User: The target is very short patch repair endonuclease, an enzyme that nicks DNA at T:G mismatches.

Target sequence: MDIFTTAQRSKIMSKIRAKDTKSEVLLAKALWKRGHRYRKHSKSIFGTPDLSFKKYKIAIFVDSEFFHGKHWDIIEKRPKNNAEFWQKKIERNMQRDNEVNVFLIQSGWTVLRFWSNDIKKNLFTTVRTIEKHIEEIHNRIYFK

Starting minibinder, 71 residues: MSEEEFEELEERYERLYKLIFKLYKPVKRHRGRAKFVVSGGRQVSSEEYLRMLREELRYLKRKIRALRRRR

Predicted complex (target, then binder):
Amino acid sequence: MDIFTTAQRSKIMSKIRAKDTKSEVLLAKALWKRGHRYRKHSKSIFGTPDLSFKKYKIAIFVDSEFFHGKHWDIIEKRPKNNAEFWQKKIERNMQRDNEVNVFLIQSGWTVLRFWSNDIKKNLFTTVRTIEKHIEEIHNRIYFK
Amino acid sequence: MSEEEFEELEERYERLYKLIFKLYKPVKRHRGRAKFVVSGGRQVSSEEYLRMLREELRYLKRKIRALRRRR
Repeated sequence: MDIFTTAQRSKIMSKIRAKDTKSEVLLAKALWKRGHRYRKHSKSIFGTPDLSFKKYKIAIFVDSEFFHGKHWDIIEKRPKNNAEFWQKKIERNMQRDNEVNVFLIQSGWTVLRFWSNDIKKNLFTTVRTIEKHIEEIHNRIYFK
Repeated sequence: MSEEEFEELEERYERLYKLIFKLYKPVKRHRGRAKFVVSGGRQVSSEEYLRMLREELRYLKRKIRALRRRR
């Protein structure tokens, strides 16, 4: 039941990717300016976190509200034209998120997930949350 | 509701049950040093994350049970 053309679908995806890239770039620049040295999109870490700190085992994901099921209880109940394609994609992403979270937690990682729009609205709060985790882990490593 | 939909729900239940089982030991072992998963820009403990997964499991069980009653 997908009534979008291939071109319409491509345009929708492009707009979503552009918004998410902007949030990721904002966060990455803010962290870099404050002296934090992360890896981007490291394929050596399960789930390929958008940003990571190997020294502290911190994995950071910037989640699109649309693709990662924010308000899923509302989305699932509302019939939409072309809903089958998007619903299956969202369901796959949510299942994948749980698998990644569990694997990384089992491996001793701290997993931080932020909604893309929350980064844009609350950049400083996002940065401070990440810094608090860095500080806590740093203190545990160097002052035990 | 199709047989495929019922089988998909059962598969989702089984996969989620296995994930919860895998997470239980690490959460229990890391007392005081629990890793946090921040969802929606709010911090949650690993214990709270485990509770959220259990709620999802109960939801799937209710859906599966409802489908069986319609037979």

Where does the binder sit?

Reply: It lies against a target helix bearing Asn98, Val102 and Ile105, and pairs its first strand with the target strand running from Val111 to Arg113. All structures and binding outcomes here are predicted from models of the interface, not measured.

User: In the first trial, what do the binder mutations Arg12 to Met and Gln43 to Glu do?

Reply: Computed binding goes down, so the starting design remains the current lead. Arg12, in the first helix, grazes target Glu91, while Gln43, in the second strand, brushes target Thr129 and His133. The mutant cannot be placed reliably, and these faint contacts don't explain why.

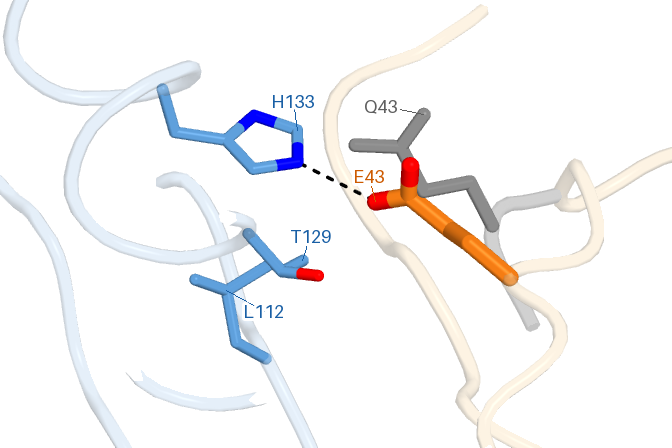
Gln43 to Glu near target Leu112, Thr129 and His133, with the old side chain gray, the new orange and target residues blue. Dashes in these pictures mark polar contacts in a single prediction; a bond that most other predictions lack is treated as absent in the text.

User: What about Phe36 to Ile with Ser39 to Pro?

Reply: Predicted affinity is essentially unchanged, and neither is kept. In a shifted pose, Ile36 on the first strand meets target Asn101 and Val111, while loop residue Pro39 rests against target Arg113 and Trp115. Backbone pairing with Val111 passes from binder position 36 to Lys35, suggesting an even trade.

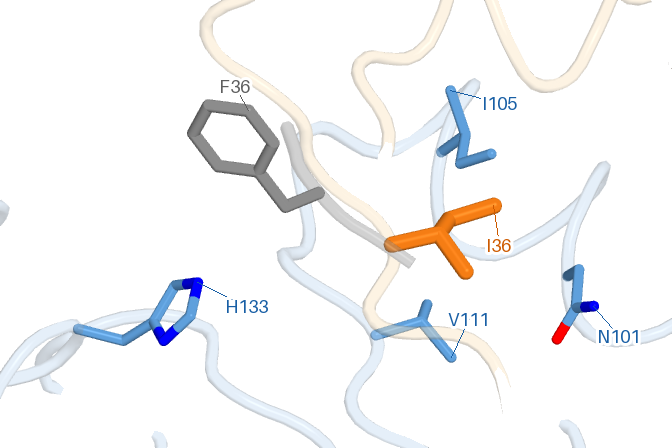
Phe36 to Ile, with target Asn101, Ile105, Val111 and His133.

User: And Leu23 to Met with Pro26 to Val, in the first helix?

Reply: Computed binding goes up sharply, making this the current lead. Neither side chain packs more extensively, but the binder shifts: its Val37 pairs with the backbone of target Arg113, and its Ser39 hydrogen-bonds to target Asp63. Removing proline may relax the helix, though neither mutation is tested alone.

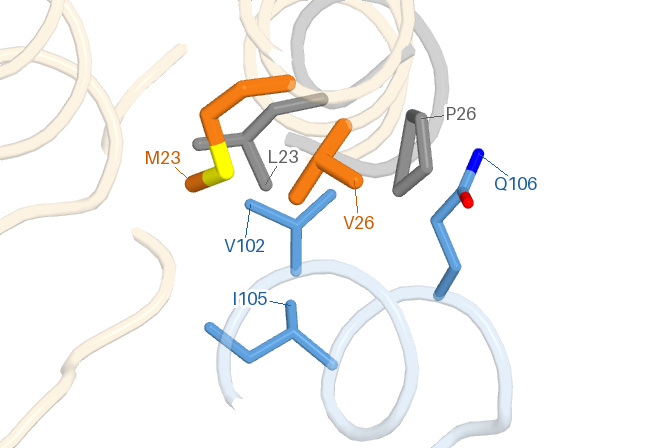
Leu23 to Met and Pro26 to Val, with target Val102, Ile105 and Gln106.

User: How does Arg12 to Met fare with Ser39 to Pro?

Reply: Predicted affinity falls steeply, and the pair is dropped. In the current lead, Arg12 forms a salt bridge with target Glu91, and Ser39 bonds to target Asp63. Neither replacement can supply those polar interactions, and no dependable pose emerges.

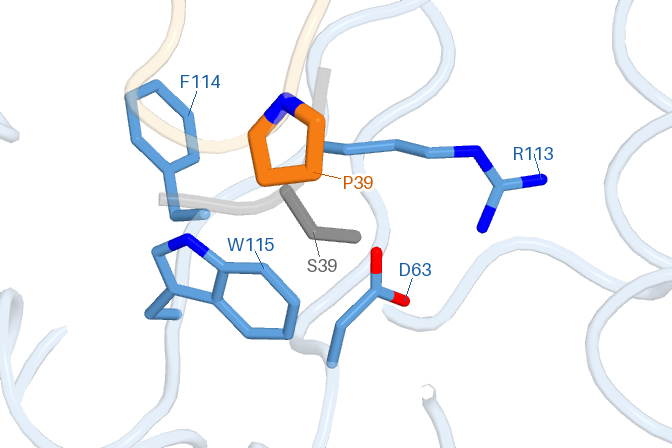
Ser39 to Pro, with target Asp63, Arg113, Phe114 and Trp115.

User: What about Arg12 to Gln, Ser39 to Ile and Lys63 to Met?

Reply: They are predicted to impair binding severely and are discarded. Binder Arg12 and second-helix Lys63 both pair with target Glu91, so neutralizing them may leave that acid without a partner. The serine hydroxyl also disappears, and the binder's placement becomes uncertain.

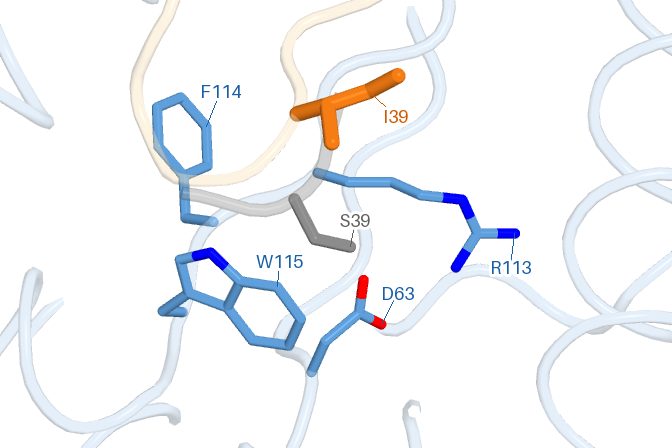
Ser39 to Ile, with target Asp63, Arg113, Phe114 and Trp115.

User: And Arg15 to Glu with Leu53 to Gln?

Reply: Computed binding goes down heavily, with no trustworthy pose, so the current lead stands. Arg15 forms a salt bridge with target Glu99, which glutamate would probably repel. Leu53, in the second helix, lies against target Asn98, and a polar replacement may disturb that fit.

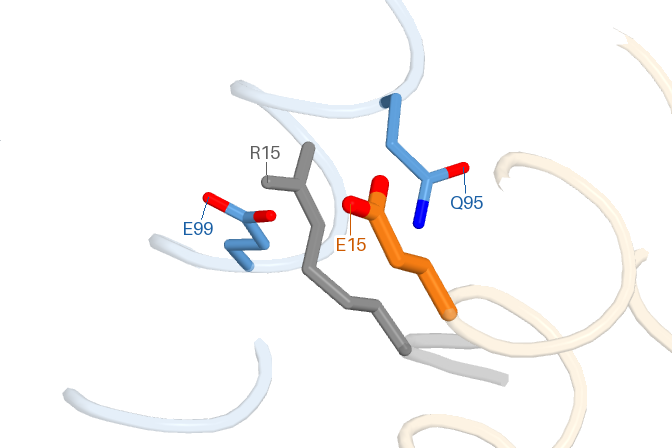
Arg15 to Glu, with target Gln95 and Glu99.

User: What happens with Met23 to Leu, Phe36 to His and Ser39 to Gly?

Reply: Predicted affinity falls a long way, and none is retained. Met23 covers target Val102, and Phe36 covers target Asn101, Ile105 and Val111. Histidine may be too polar there, and glycine cannot replace serine's hydroxyl, but without a reliable structure the cause stays open.

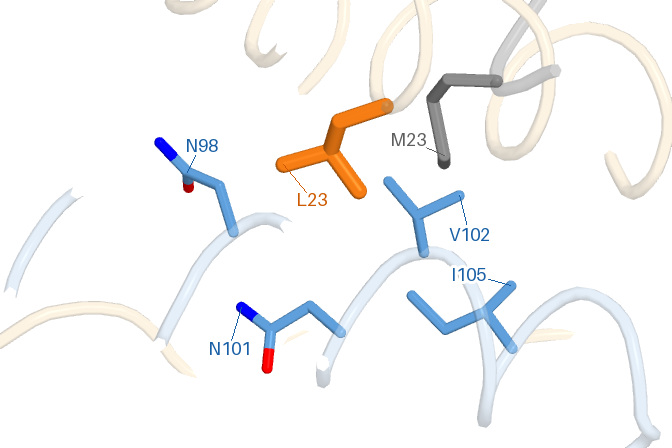
Met23 to Leu, with target Asn98, Asn101, Val102 and Ile105.

User: How about Glu5 to Val, Glu8 to Arg and Glu56 to Ala?

Reply: This set is predicted to impair binding greatly and is left behind, with no clear pose. Valine removes a like charge near target Glu84. However, Arg8 would face target Arg92, formerly a salt-bridge partner, and Ala56 cannot keep glutamate's hydrogen bond to target Asn98. Those costs plausibly dominate.

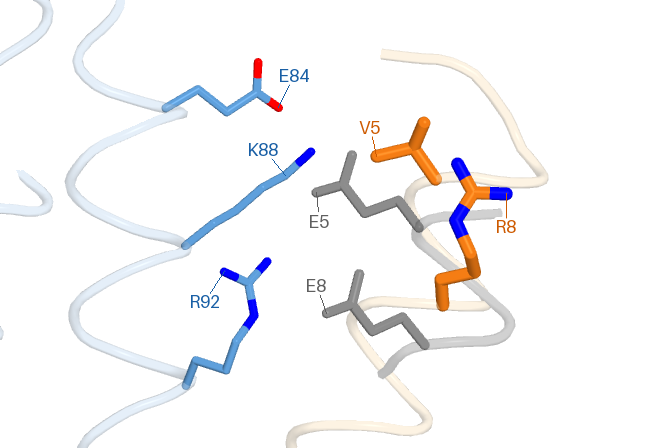
Glu8 to Arg and Glu5 to Val, with target Glu84, Lys88 and Arg92.

User: And Arg12 to Gln with Gly40 to Thr?

Reply: Computed binding goes down, leaving the current lead in place. Gln12 loses the bridge to target Glu91, and Thr40 in the loop only skims target Trp115. Binder Glu56 and Tyr59 gain contacts with target Arg78, apparently too little to compensate.

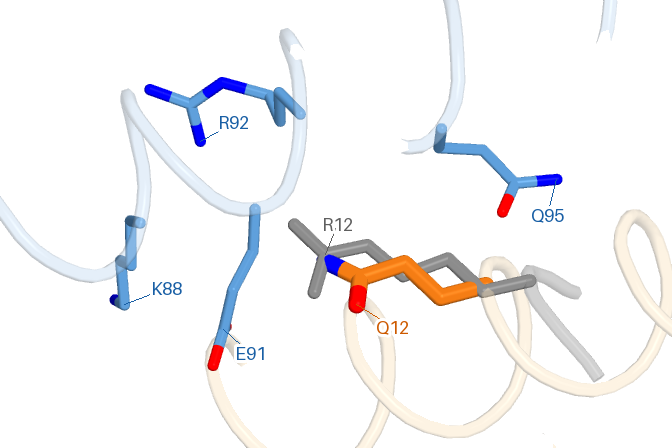
Arg12 to Gln, with target Lys88, Glu91, Arg92 and Gln95.

User: What do Ser39 to Pro, Ser46 to Phe and Lys63 to Arg do?

Reply: Predicted affinity rises, and all three enter the current lead. Pro39 gives up the bond to target Asp63 and nestles against target Arg113 and Trp115. Phe46, in the second helix, reaches target Ile105, where serine has no steady contact. Arg63 keeps the bridge to target Glu91 and also meets target Asn82. Added nonpolar packing may help, but the credit cannot be divided.

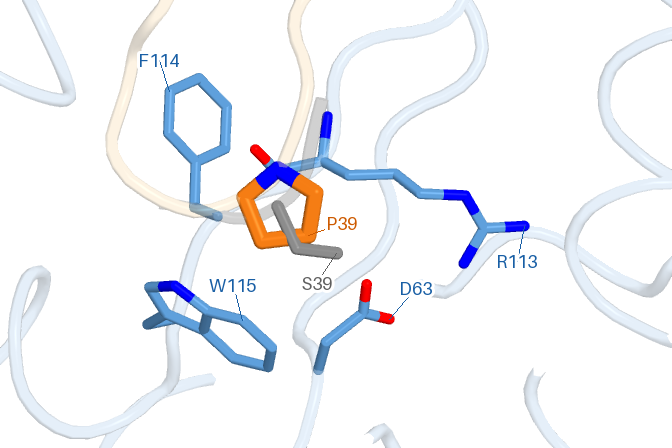
Ser39 to Pro, with target Asp63, Arg113, Phe114 and Trp115.

User: What about Phe36 to Ile together with Gln43 to Glu?

Reply: The pair is predicted to improve binding and joins the current lead. Ile36 keeps phenylalanine's partners, while Glu43 gains a salt bridge with target Lys132 and a hydrogen bond to target His133. Both mutations appear in earlier trials that bring no gain, so the accompanying residues seem to matter.

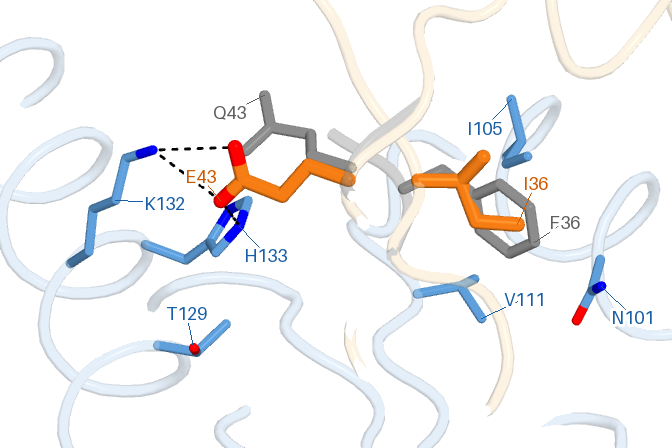
Phe36 to Ile and Gln43 to Glu, with target Asn101, Ile105, Val111, Lys132 and His133.

User: And Gly40 to Asp with Phe46 to Met?

Reply: Predicted affinity falls, so neither stays. Met46 still touches target Ile105, but Asp40 merely brushes target Trp115, and binder Glu43 loses its bond to target His133. With threonine also appearing in a losing trial, the loop may need glycine's flexibility.

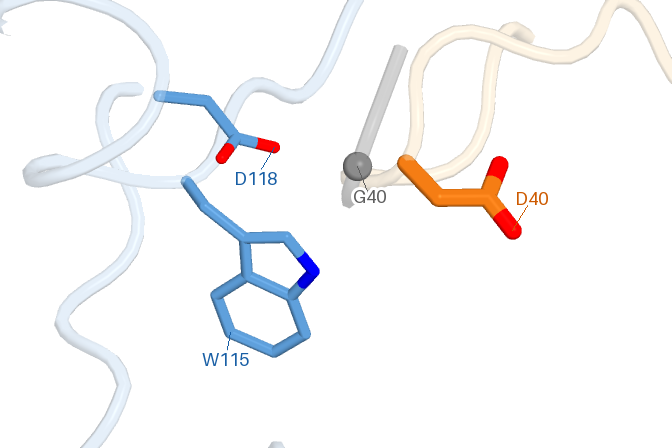
Gly40 to Asp, with target Trp115 and Asp118.

User: How do Leu19 to Phe and Gly41 to Ala fare?

Reply: Computed binding goes down drastically, and both are rejected. Leu19 fits against target Asn98, Glu99 and Val102, while Gly41 sits beside target Arg113 and Phe114. Extra bulk could crowd either spot, though the mutant's pose is too uncertain to tell.

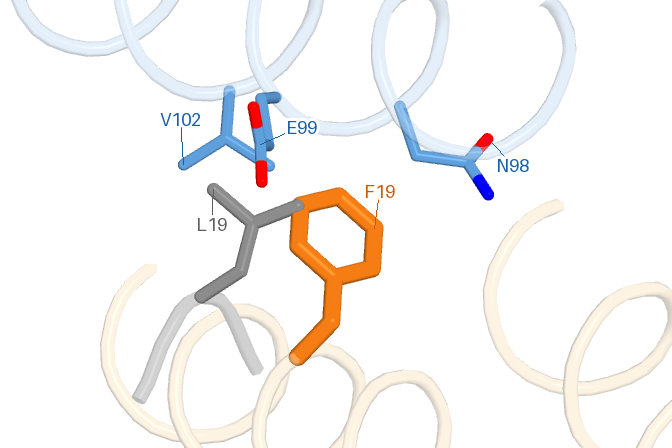
Leu19 to Phe, with target Asn98, Glu99 and Val102.

User: What about Met23 to Lys with Phe46 to Pro?

Reply: Predicted affinity falls sharply, and the current lead holds. Both positions lose their close packing on target Ile105, the binder shifts, and its Glu8 parts from target Arg92. Lysine's charge probably suits this nonpolar patch poorly, and proline offers much less reach than phenylalanine.

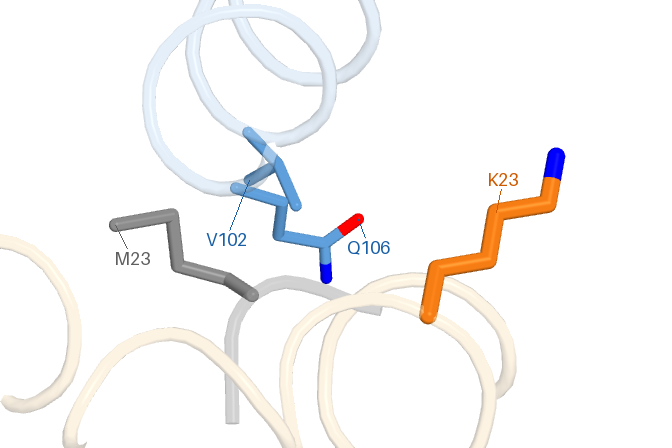
Met23 to Lys, with the old binder overlaid on the new pose beside target Val102 and Gln106.

User: And Leu19 to Ile, Val37 to Ala and Leu53 to Ile?

Reply: They are predicted to impair binding badly and are not adopted. Val37 lies against target Leu112, Phe114 and His133, a space alanine would likely underfill. Both leucines touch target Asn98, and beta-branched isoleucine may fit their helices less well. No credible pose is available to separate these effects.

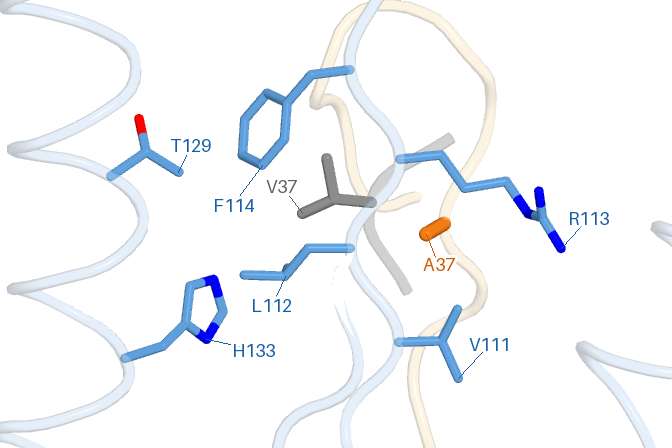
Val37 to Ala, with target Val111, Leu112, Arg113, Phe114 and His133.

User: What do Arg15 to Ser and Lys22 to Leu do?

Reply: Computed binding stays about level, so the current lead is unchanged. Ser15 replaces the salt bridge to target Glu99 with a hydrogen bond, which may suffice. Leu22 only grazes target Val102 and Gln106, suggesting that lysine's packing on Gln106 matters little.

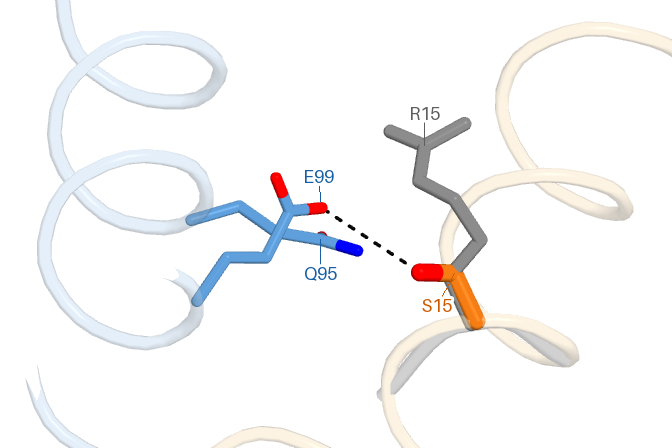
Arg15 to Ser, with target Gln95 and Glu99.

User: Which design is best overall?

Reply: It is the one from the eleventh trial, carrying Met23, Val26, Ile36, Pro39, Glu43, Phe46 and Arg63. Its interface is confidently modeled, and its predicted binding is far better than the starting design's.

Final sequence: MSEEEFEELEERYERLYKLIFKMYKVVKRHRGRAKIVVPGGREVSFEEYLRMLREELRYLKRRIRALRRRR

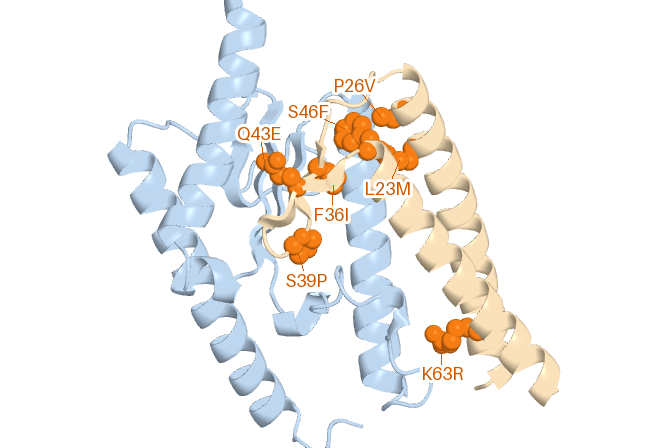
The final complex, with the target pale blue, the binder pale orange and side chains that differ from the start as orange spheres.

User: What does this target want from a binder?

Reply: The predictions favor nonpolar side chains over target Val102 and Ile105, supplied by binder Leu19, Met23, Val26, Ile36 and Phe46, with Tyr49 and Leu53 against target Asn98. Along the target strand, they favor backbone pairing through binder Val37, followed by a compact Pro39, Gly40 and Gly41 turn.

Around this core they favor complementary charges: basic binder residues 12 and 63 for target Glu91, and acidic residues 8 and 43 for target Arg92 and Lys132. A hydrogen-bond donor at binder position 15 suits target Glu99.

Because the mutations come in groups, the warnings are inferences: avoid neutralizing binder position 12, reversing the charge at 8 or 15, putting a charge at 23, shrinking 37, or adding bulk at 19, 40 or 41.